# Engineering an antibody Fv against CcgAII

The target was the CcgAII protein of Enterobacteriaceae: MSDTVLDNNLRTQFNDISKRIMPMCGLIYELYQQRFSVEIDSVIDALPIAEREFALELARNEFDYLSLSERETQIQDFREDGLCSHGLDPDCCPCGCGM

The starting Fv, with heavy (HC) and light (LC) chains each numbered sequentially: VH: QVQLQQSGPELVRPGASVKISCKASGYTFTGYYMNWVKQRPGQGLEWIGWITSNGLFTKYNEKFKGKATLTVDKSSSTAFMQLSSLTSEDSAVYFCATFRLSKSDYWGQGTTVTVSS VL: DIVMTQAAFSNPVTLGTSASISCRSSKSVLLLPGLTLLYWYLQRPGQSPQLLIYRATKRGSGVPDRFSGSGSGTDFALRISRVEAEDVGVYYCGQAVTQPMTFGTGTKLELK

Here is the predicted structure of the unmutated complex.
């Protein structure tokens, strides 16, 4: 796949994900970043290995993607604010943070 | 030290346009919504809209569609708001601001726009 | 639009006593369980608004512990214990759960 075709396809896909996620996050960009980046991880994991670094750089440079480690750092602030490590109410977390 | 620095006061005639800048320094410009807020003299705060730091997405309060246009220049870490077809009701202080989930938000110092006939 | 209603608070207070400022939203400002997007700001004369409280109950960075936020759903309050001279100004509540973002009309705190 040419770099131009791959770039255009990824931008379209990332924009569609952004448009779907953004209304679910109120006016809080940090929440958008967390949720968008989880979706981007899934997209990248489904790509051929040869395309993954290009997709990651595009997501990072143009779409404010946060890696898992960067999201974990941001989540420490969530814990001080009464949220679980996943940015959710502990009682609603699928990892059992408050069950 | 994080700062949002806005352009200086504007005195303009009715029907003209004005463009206000908001330059971010002290942190990466990327990774937030830049919001704009209007405050008329002696009155409360009115949200105008936001733009993402990459310029790809905007949202406007319906009251300001057609009045305000938001843009960014990523290379200079600067957001802009253009106000068109100015009337006396546009005379106000305009703030840029970030609203965050965390302990801090940031506000510019405000830009006074005075529309005078 | 979510209408944010603040009581017209003009009751002057004595230095060192407590004050309470109310805010009511026309709809819930809960985005997700445990995530209430209700903010309190102080605007001192000639200044930009300053964040006091985020997420209804959390103090902003550098905000003294004499400021506290409470409430849930649609009814919220800001309490100021031991009021000081620098607390004079206009207090706004705001919501960030739905567009447009909206603010209350403001409550002015005055000293006797």
């Amino acid at each position: 796949m040419s770099d131009t075709v791959l770039d255009n396809n990824l931008r379209t896909q990332f924009n569609d994900i952004s448009k779907r996620i953004m209304p679910m996050c109120g006016l809080i960009y940090e929440l958008y970043q967390q949720r968008f980046s989880v979706e981007i991880d899934s997209v990248i994991d489904a790509l051929p290995i040869a395309e993954r670094e290009f997709a990651l750089e595009l997501a990072r440079n143009e779409f404010d993607y946060l890696s898992l480690s960067e999201r974990e750092t941001q989540i420490q602030d969530f814990r001080e604010d009464g949220l679980c490590s996943h940015g959710l109410d502990p009682d609603c977390c699928p990892c059992g943070c408050g069950m | 030290q994080v700062q949002l620095q806005q352009s200086g006061p504007e005195l303009v005639r009715p029907g003209a346009s004005v463009k206000i800048s908001c330059k971010a320094s002290g942190y990466t410009f990327t990774g937030y919504y830049m919001n704009w807020v209007k405050q008329r003299p002696g009155q409360g705060l009115e949200w105008i809209g936001w733009i993402t730091s990459n310029g790809l997405f905007t949202k406007y309060n319906e009251k300001f569609k057609g009045k305000a246009t938001l843009t960014v220049d990523k290379s200079s870490s600067t957001a802009f708001m253009q106000l068109s077809s100015l009337t006396s009701e546009d005379s106000a202080v305009y703030f840029c601001a970030t609203f965050r989930l965390s302990k801090s938000d940031y506000w510019g110092q405000g830009t006074t726009v005075t529309v005078s006939s | 639009d979510i209408v944010m209603t603040q009581a017209a608070f003009s009751n002057p207070v004595t230095l060192g006593t407590s004050a309470s400022i109310s805010c009511r939203s026309s709809k819930s400002v809960l985005l997700l369980p445990g995530l209430t997007l209700l903010y309190w700001y102080l605007q001192r004369p000639g200044q930009s608004p300053q964040l006091l409280i985020y997420r209804a109950t959390k103090r902003g960075s550098g905000v003294p512990d004499r400021f506290s936020g409470s409430g849930s759903g649609t009814d919220f309050a800001l309490r100021i214990s031991r009021v000081e001279a620098e607390d004079v100004g206009v207090y706004y509540c705001g919501q960030a759960v739905t567009q447009p973002m909206t603010f209350g009309t403001g409550t002015k705190l005055e000293l006797k």

Structures and outcomes alike were computed, not measured, with each effect drawn from a comparison of predicted complexes.

## CDR-H3 and the light-chain loops

The first variant was HC Ser102Thr, in CDR-H3, where the serine only grazed target Glu30. The substitution was predicted to be neutral, and the starting design remained the current lead. Threonine reached target Asp77, Phe78 and Asp81, but HC Leu101 lost target Ile28 and HC Trp47 lost target Leu27, so gains and losses may have cancelled.

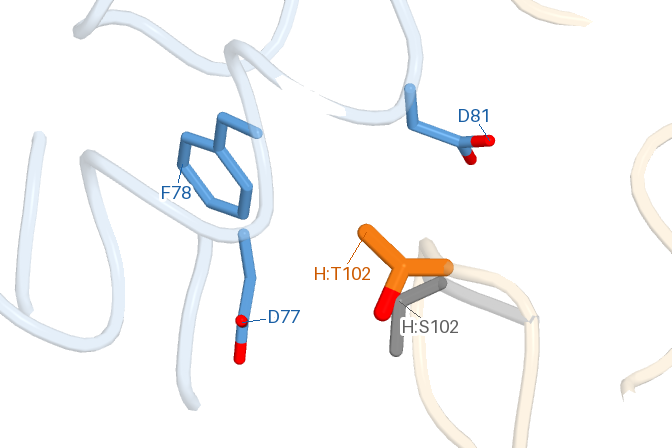
HC Ser102Thr by target Asp77, Phe78 and Asp81, with the old binder laid onto the new pose (old side chain gray, new orange, target blue). Throughout, dashed lines are the polar contacts of just the one model drawn; the discussion ignores those that don't recur across predictions.

HC Ser102Arg replaced the same lightly engaged serine with a long, cationic side chain. It was predicted to be tolerated, without displacing the current lead. Arginine formed salt bridges with target Asp77 and Asp81; the cost of desolvating and ordering it plausibly offset them.

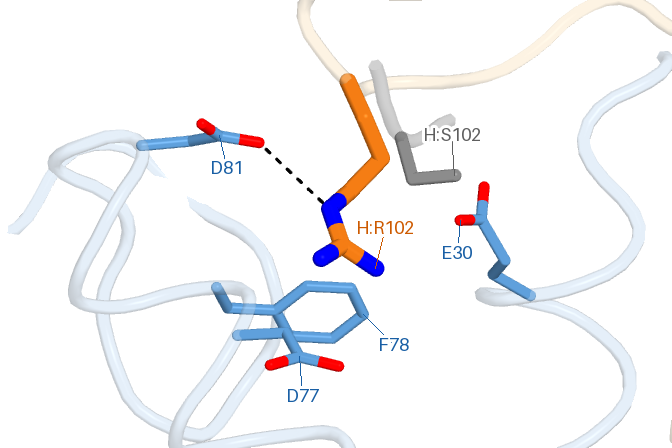
HC Ser102Arg with target Glu30, Asp77, Phe78 and Asp81.

In CDR-L2, LC Lys58Glu reversed the charge of a residue that brushed target Asp81. The predicted effect was negligible. Glutamate made no lasting contact, suggesting that this peripheral position contributed little.

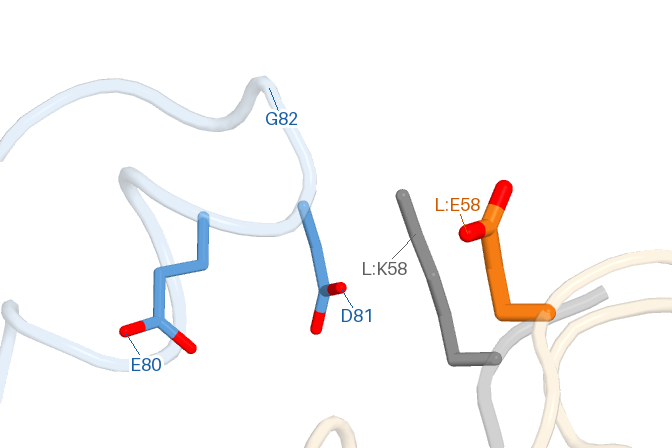
LC Lys58Glu near target Glu80, Asp81 and Gly82.

LC Leu31Arg changed a CDR-L1 leucine that rested against target Cys25. This was computed to be unfavorable. The variant could not be placed reliably on the target, so its contacts were unknown, but a charged group probably suited this nonpolar spot poorly.

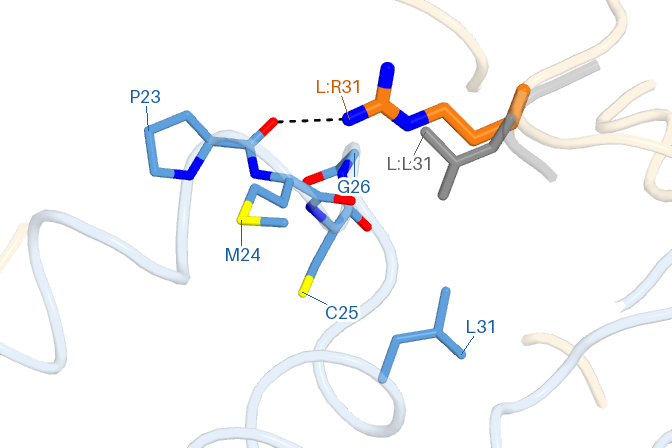
LC Leu31Arg with target Pro23, Met24, Cys25, Gly26 and Leu31.

LC Lys58Arg kept the positive charge at the edge of target Asp81. It was predicted to be neutral and was not retained. Arginine lay against Asp81 and hydrogen-bonded to its backbone, yet the position seemed indifferent to either substitution.

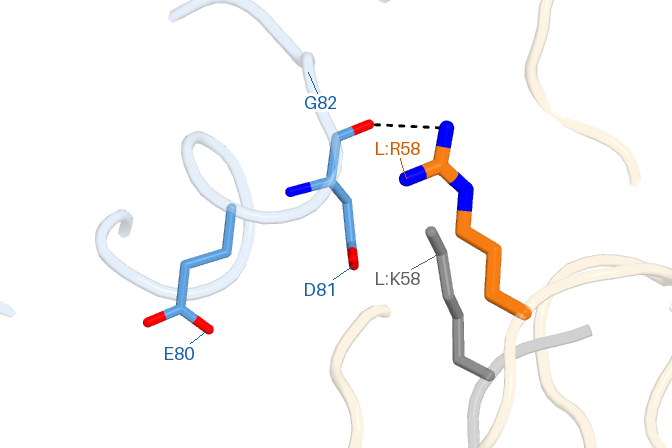
LC Lys58Arg near target Glu80, Asp81 and Gly82.

HC Phe99Pro, at the base of CDR-H3, removed an aromatic ring in marginal contact with target Leu27 and Ile28. The substitution was predicted to be beneficial, and this variant became the current lead. Proline only skimmed Leu27, so contacts did not explain the gain. Its ring restricts the backbone and may have held the loop in a suitable shape.

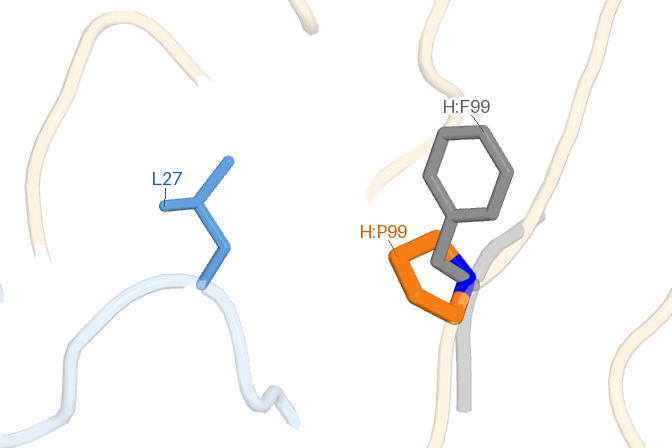
HC Phe99Pro beside target Leu27.

LC Arg55Lys altered a CDR-L2 arginine that hydrogen-bonded to the backbone of target Asp81 and leaned on target Leu83. Although it preserved charge, the change was predicted to be severely damaging. No dependable binding arrangement emerged. Lysine is shorter and lacks the flat guanidinium group, which probably allowed arginine to donate the hydrogen bond while covering the leucine.

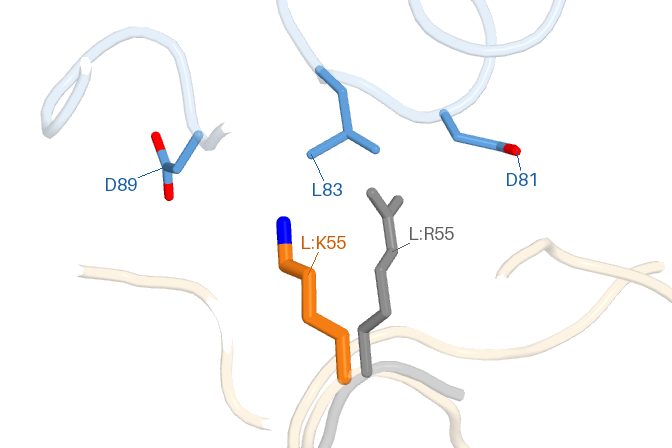
LC Arg55Lys with target Asp81, Leu83 and Asp89, the variant laid onto the earlier design's pose.

HC Ser102Tyr returned to the CDR-H3 serine, now in faint contact with target Glu30 and Asp81. The predicted effect was strongly negative. Tyrosine pressed against Glu30 and target Asp77, while LC Arg55 lost its bond to the Asp81 backbone and HC Asn54 lost packing with target Asp64. A rigid ring may have disturbed a space that had accommodated small threonine and flexible arginine.

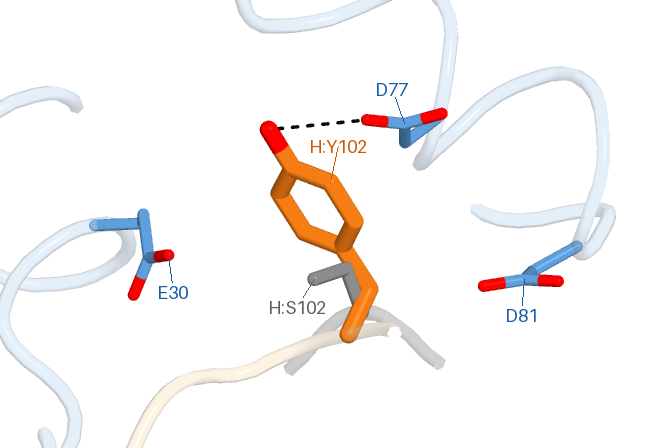
HC Ser102Tyr with target Glu30, Asp77 and Asp81.

In CDR-L3, LC Ala96Gly removed the methyl group of a residue that touched target Leu27 and shared a backbone hydrogen bond with it. This was predicted to weaken binding greatly, and the model found no convincing placement. Glycine can form the same bond, but its flexibility may have left the backbone poorly positioned.

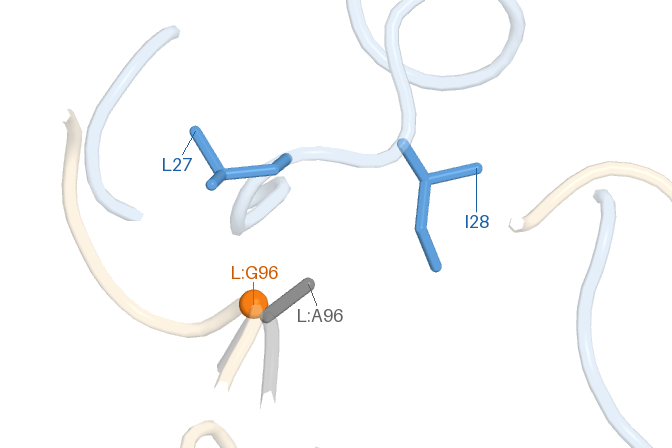
LC Ala96Gly with target Leu27 and Ile28.

LC Gly34Asn added a side chain to CDR-L1 where glycine just reached target Asp89 and Cys92. The variant was computed to be highly unfavorable. Asparagine contacted Asp89, which did not account for the penalty. The loop may have needed glycine's backbone freedom or its small size.

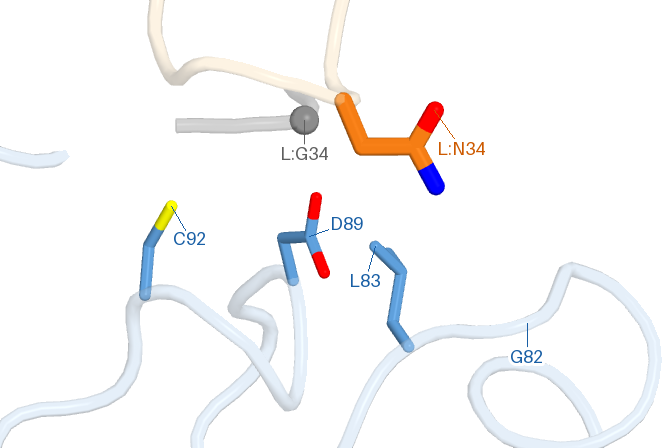
LC Gly34Asn with target Gly82, Leu83, Asp89 and Cys92.

## CDR-H2 and CDR-L3

HC Asn54Ser shortened a CDR-H2 residue that lay against target Asp64 and hydrogen-bonded to it. It was predicted to be tolerated, leaving the current lead unchanged. Serine kept the bond, and the binder shifted: HC Trp50 gained target Tyr29 and a bond to the Leu27 backbone, while it and HC Tyr33 left target Met22. A small hydrogen-bond donor appeared sufficient here.

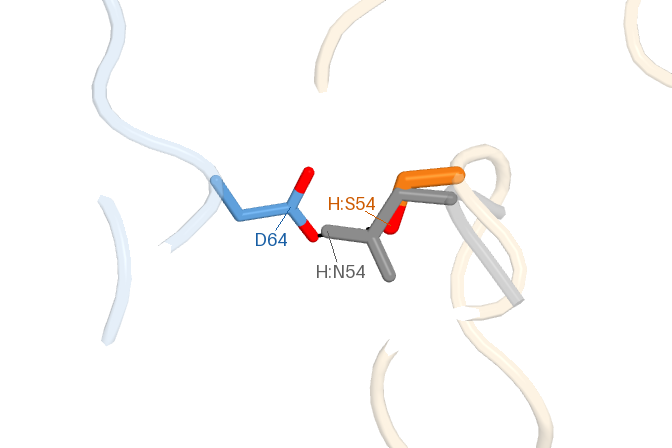
HC Asn54Ser with target Asp64, the old binder laid onto the new pose.

LC Pro100Gln replaced a CDR-L3 proline that had no persistent contact with the target. It was predicted to strengthen binding substantially, and the variant became the current lead. Glutamine itself scarcely met target Leu27, but LC Thr98 gained a backbone hydrogen bond with that residue. HC Gly31 and Asn54 also bonded to target Gln33 and Tyr29, respectively, although some heavy-chain contacts disappeared. The effect was probably indirect, with removal of proline letting the loop settle differently.

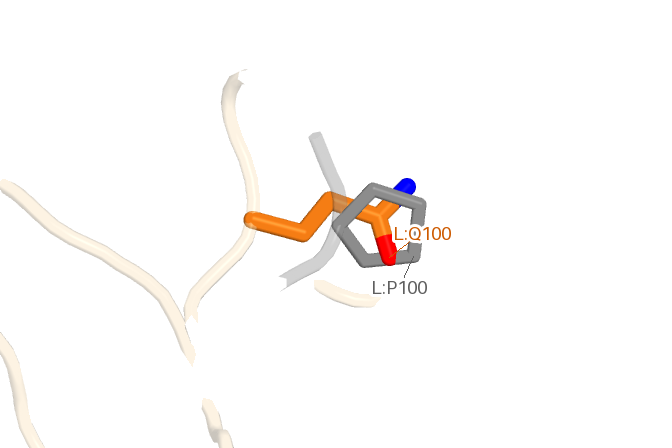
LC Pro100Gln, with no target residue close enough to be drawn.

## Across the combining site

HC Asn35Tyr + Thr52Leu + Phe57His + Lys103Asn spanned the heavy-chain loops. Asn35 had grazed target Leu27 and Lys103 target Asp81, while Thr52 met target Tyr29 and Phe57 covered target Ser18, Lys19 and Met22. The combination was predicted to be highly deleterious. Leu52 kept Tyr29, and His57 kept Met22 and hydrogen-bonded to Ser18 but lost Lys19; Tyr35 and Asn103 made no steady contact. Reduced nonpolar coverage of the target helix or crowding by tyrosine could have contributed, but no substitution was isolated.

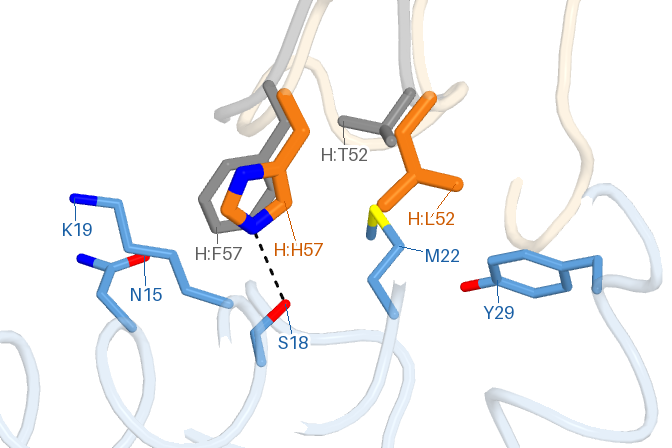
HC Phe57His and Thr52Leu with target Asn15, Ser18, Lys19, Met22 and Tyr29.

The next variant combined HC Ser102Thr with LC Pro33Asp + Tyr54Leu + Ala96Arg. Ser102 and Pro33 had no stable contacts in the current lead, framework Tyr54 touched and hydrogen-bonded to target Asp81, and Ala96 paired with the backbone of target Leu27. The set was predicted to be advantageous and became the current lead.

HC Thr102 settled against target Phe78 and Asp81, while LC Leu54 gave up the tyrosine's contacts. LC Asp33 brushed target Cys92, and LC Arg96 preserved the backbone bond. HC Lys103 gained a salt bridge with target Asp77 and LC Gly34 a backbone bond with target Asp89, although LC Thr98 lost its bond to Leu27. A better fit along the acidic surface was plausible, but credit belonged to the set, particularly as Thr102 alone had been neutral in the starting design.

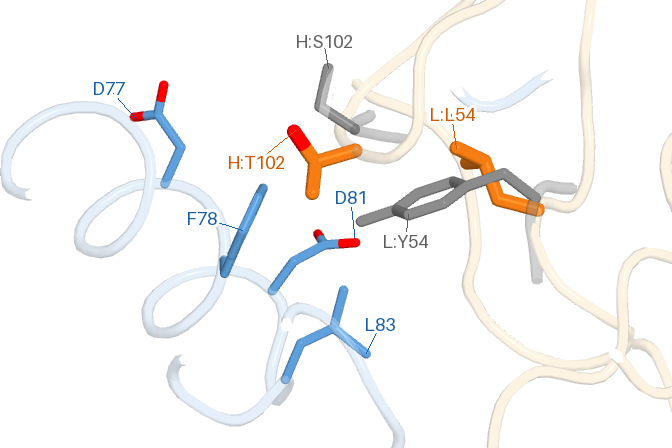
HC Ser102Thr and LC Tyr54Leu with target Asp77, Phe78, Asp81 and Leu83.

HC Lys103Gln was then joined with LC Leu35Met + Tyr39Phe + Arg96Lys. Lys103 had formed the salt bridge with target Asp77, Leu35 touched target Leu88, Tyr39 skimmed target Ile28, and Arg96 bonded to the target Leu27 backbone. The predicted effect was negative. Met35 spread over target Leu83, Gly87 and Leu88, and Lys96 kept the bond and reached Ile28. However, Gln103 lost the salt bridge and Phe39 disengaged, which may have outweighed the added packing.

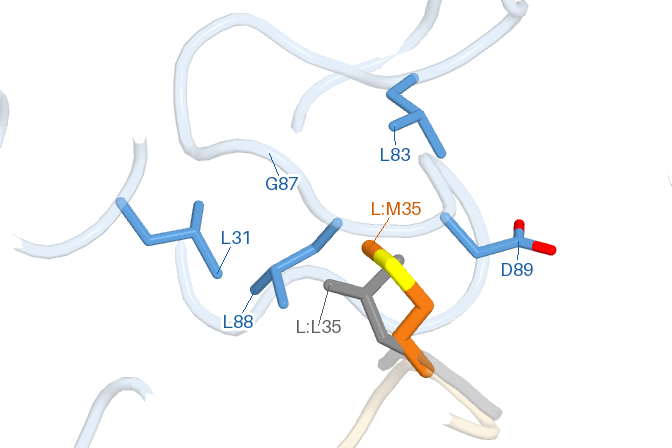
LC Leu35Met with target Leu31, Leu83, Gly87, Leu88 and Asp89.

Another variant joined HC Gly31Glu + Asn54Ala + Leu101Glu with LC Gln99Val. Gly31 had lain near target Tyr29, Gln33 and Asp64, Asn54 bonded to Asp64, and Gln99 touched target Pro23 and Gly26. Leu101 nestled among target Ile28, Leu31, Phe78 and Leu83, with its backbone bonded to target Glu30. Together, the substitutions were predicted to weaken binding sharply.

The binder shifted, Glu31 approached the like-charged Asp64, and Ala54 lost its hydrogen bond. Glu101 touched only target Ile28 and Leu88, and Val99 met target Met22 and Gly26. Charge repulsion and a carboxylate at a hydrophobic site were likely liabilities, though their effects could not be separated.

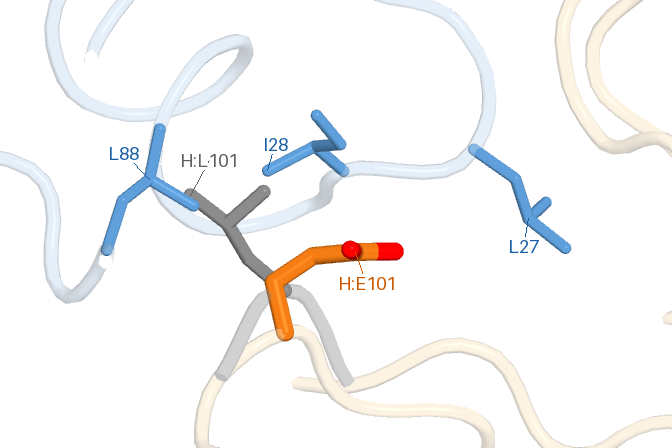
HC Leu101Glu with target Leu27, Ile28 and Leu88, the old binder laid onto the new pose.

## What the CcgAII surface wants

The best design carried HC Phe99Pro + Ser102Thr and LC Pro33Asp + Tyr54Leu + Ala96Arg + Pro100Gln. It had a confidently modelled interface and was computed to be far more favorable than the start.

Its sequences were: VH: QVQLQQSGPELVRPGASVKISCKASGYTFTGYYMNWVKQRPGQGLEWIGWITSNGLFTKYNEKFKGKATLTVDKSSSTAFMQLSSLTSEDSAVYFCATPRLTKSDYWGQGTTVTVSS VL: DIVMTQAAFSNPVTLGTSASISCRSSKSVLLLDGLTLLYWYLQRPGQSPQLLILRATKRGSGVPDRFSGSGSGTDFALRISRVEAEDVGVYYCGQRVTQQMTFGTGTKLELK

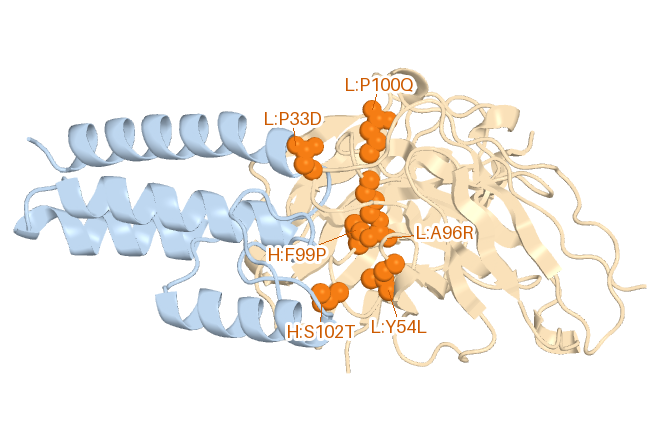
The final complex, target pale blue and binder pale orange, with side chains that differ from the start as orange spheres.

The predictions favored nonpolar packing around the target loop from Gly26 to Ile28. HC Tyr33, Trp50 and Pro99 and LC Met101 surrounded Leu27, while LC residue 96 bonded to its backbone and LC Leu31 covered target Cys25 and Gly26. Nearby, HC Leu101 filled the hydrophobic patch around target Phe78, and HC Phe57 covered the helix bearing Met22.

At the acidic sites, the models favored cations and hydrogen-bond donors: HC Arg100 for target Glu30, HC Lys103 for Asp77, asparagine or serine at HC 54 for Asp64, and specifically arginine at LC 55 for Asp81. Additional charge pairs alone brought no predicted benefit.

Loop shape appeared equally important, with the predictions favoring proline at HC 99, glutamine over proline at LC 100, and glycine at LC 34. They argued against glycine at LC 96, tyrosine at HC 102 and arginine at LC 31 and, less certainly, against acidic side chains facing target Asp64 or the hydrophobic patch.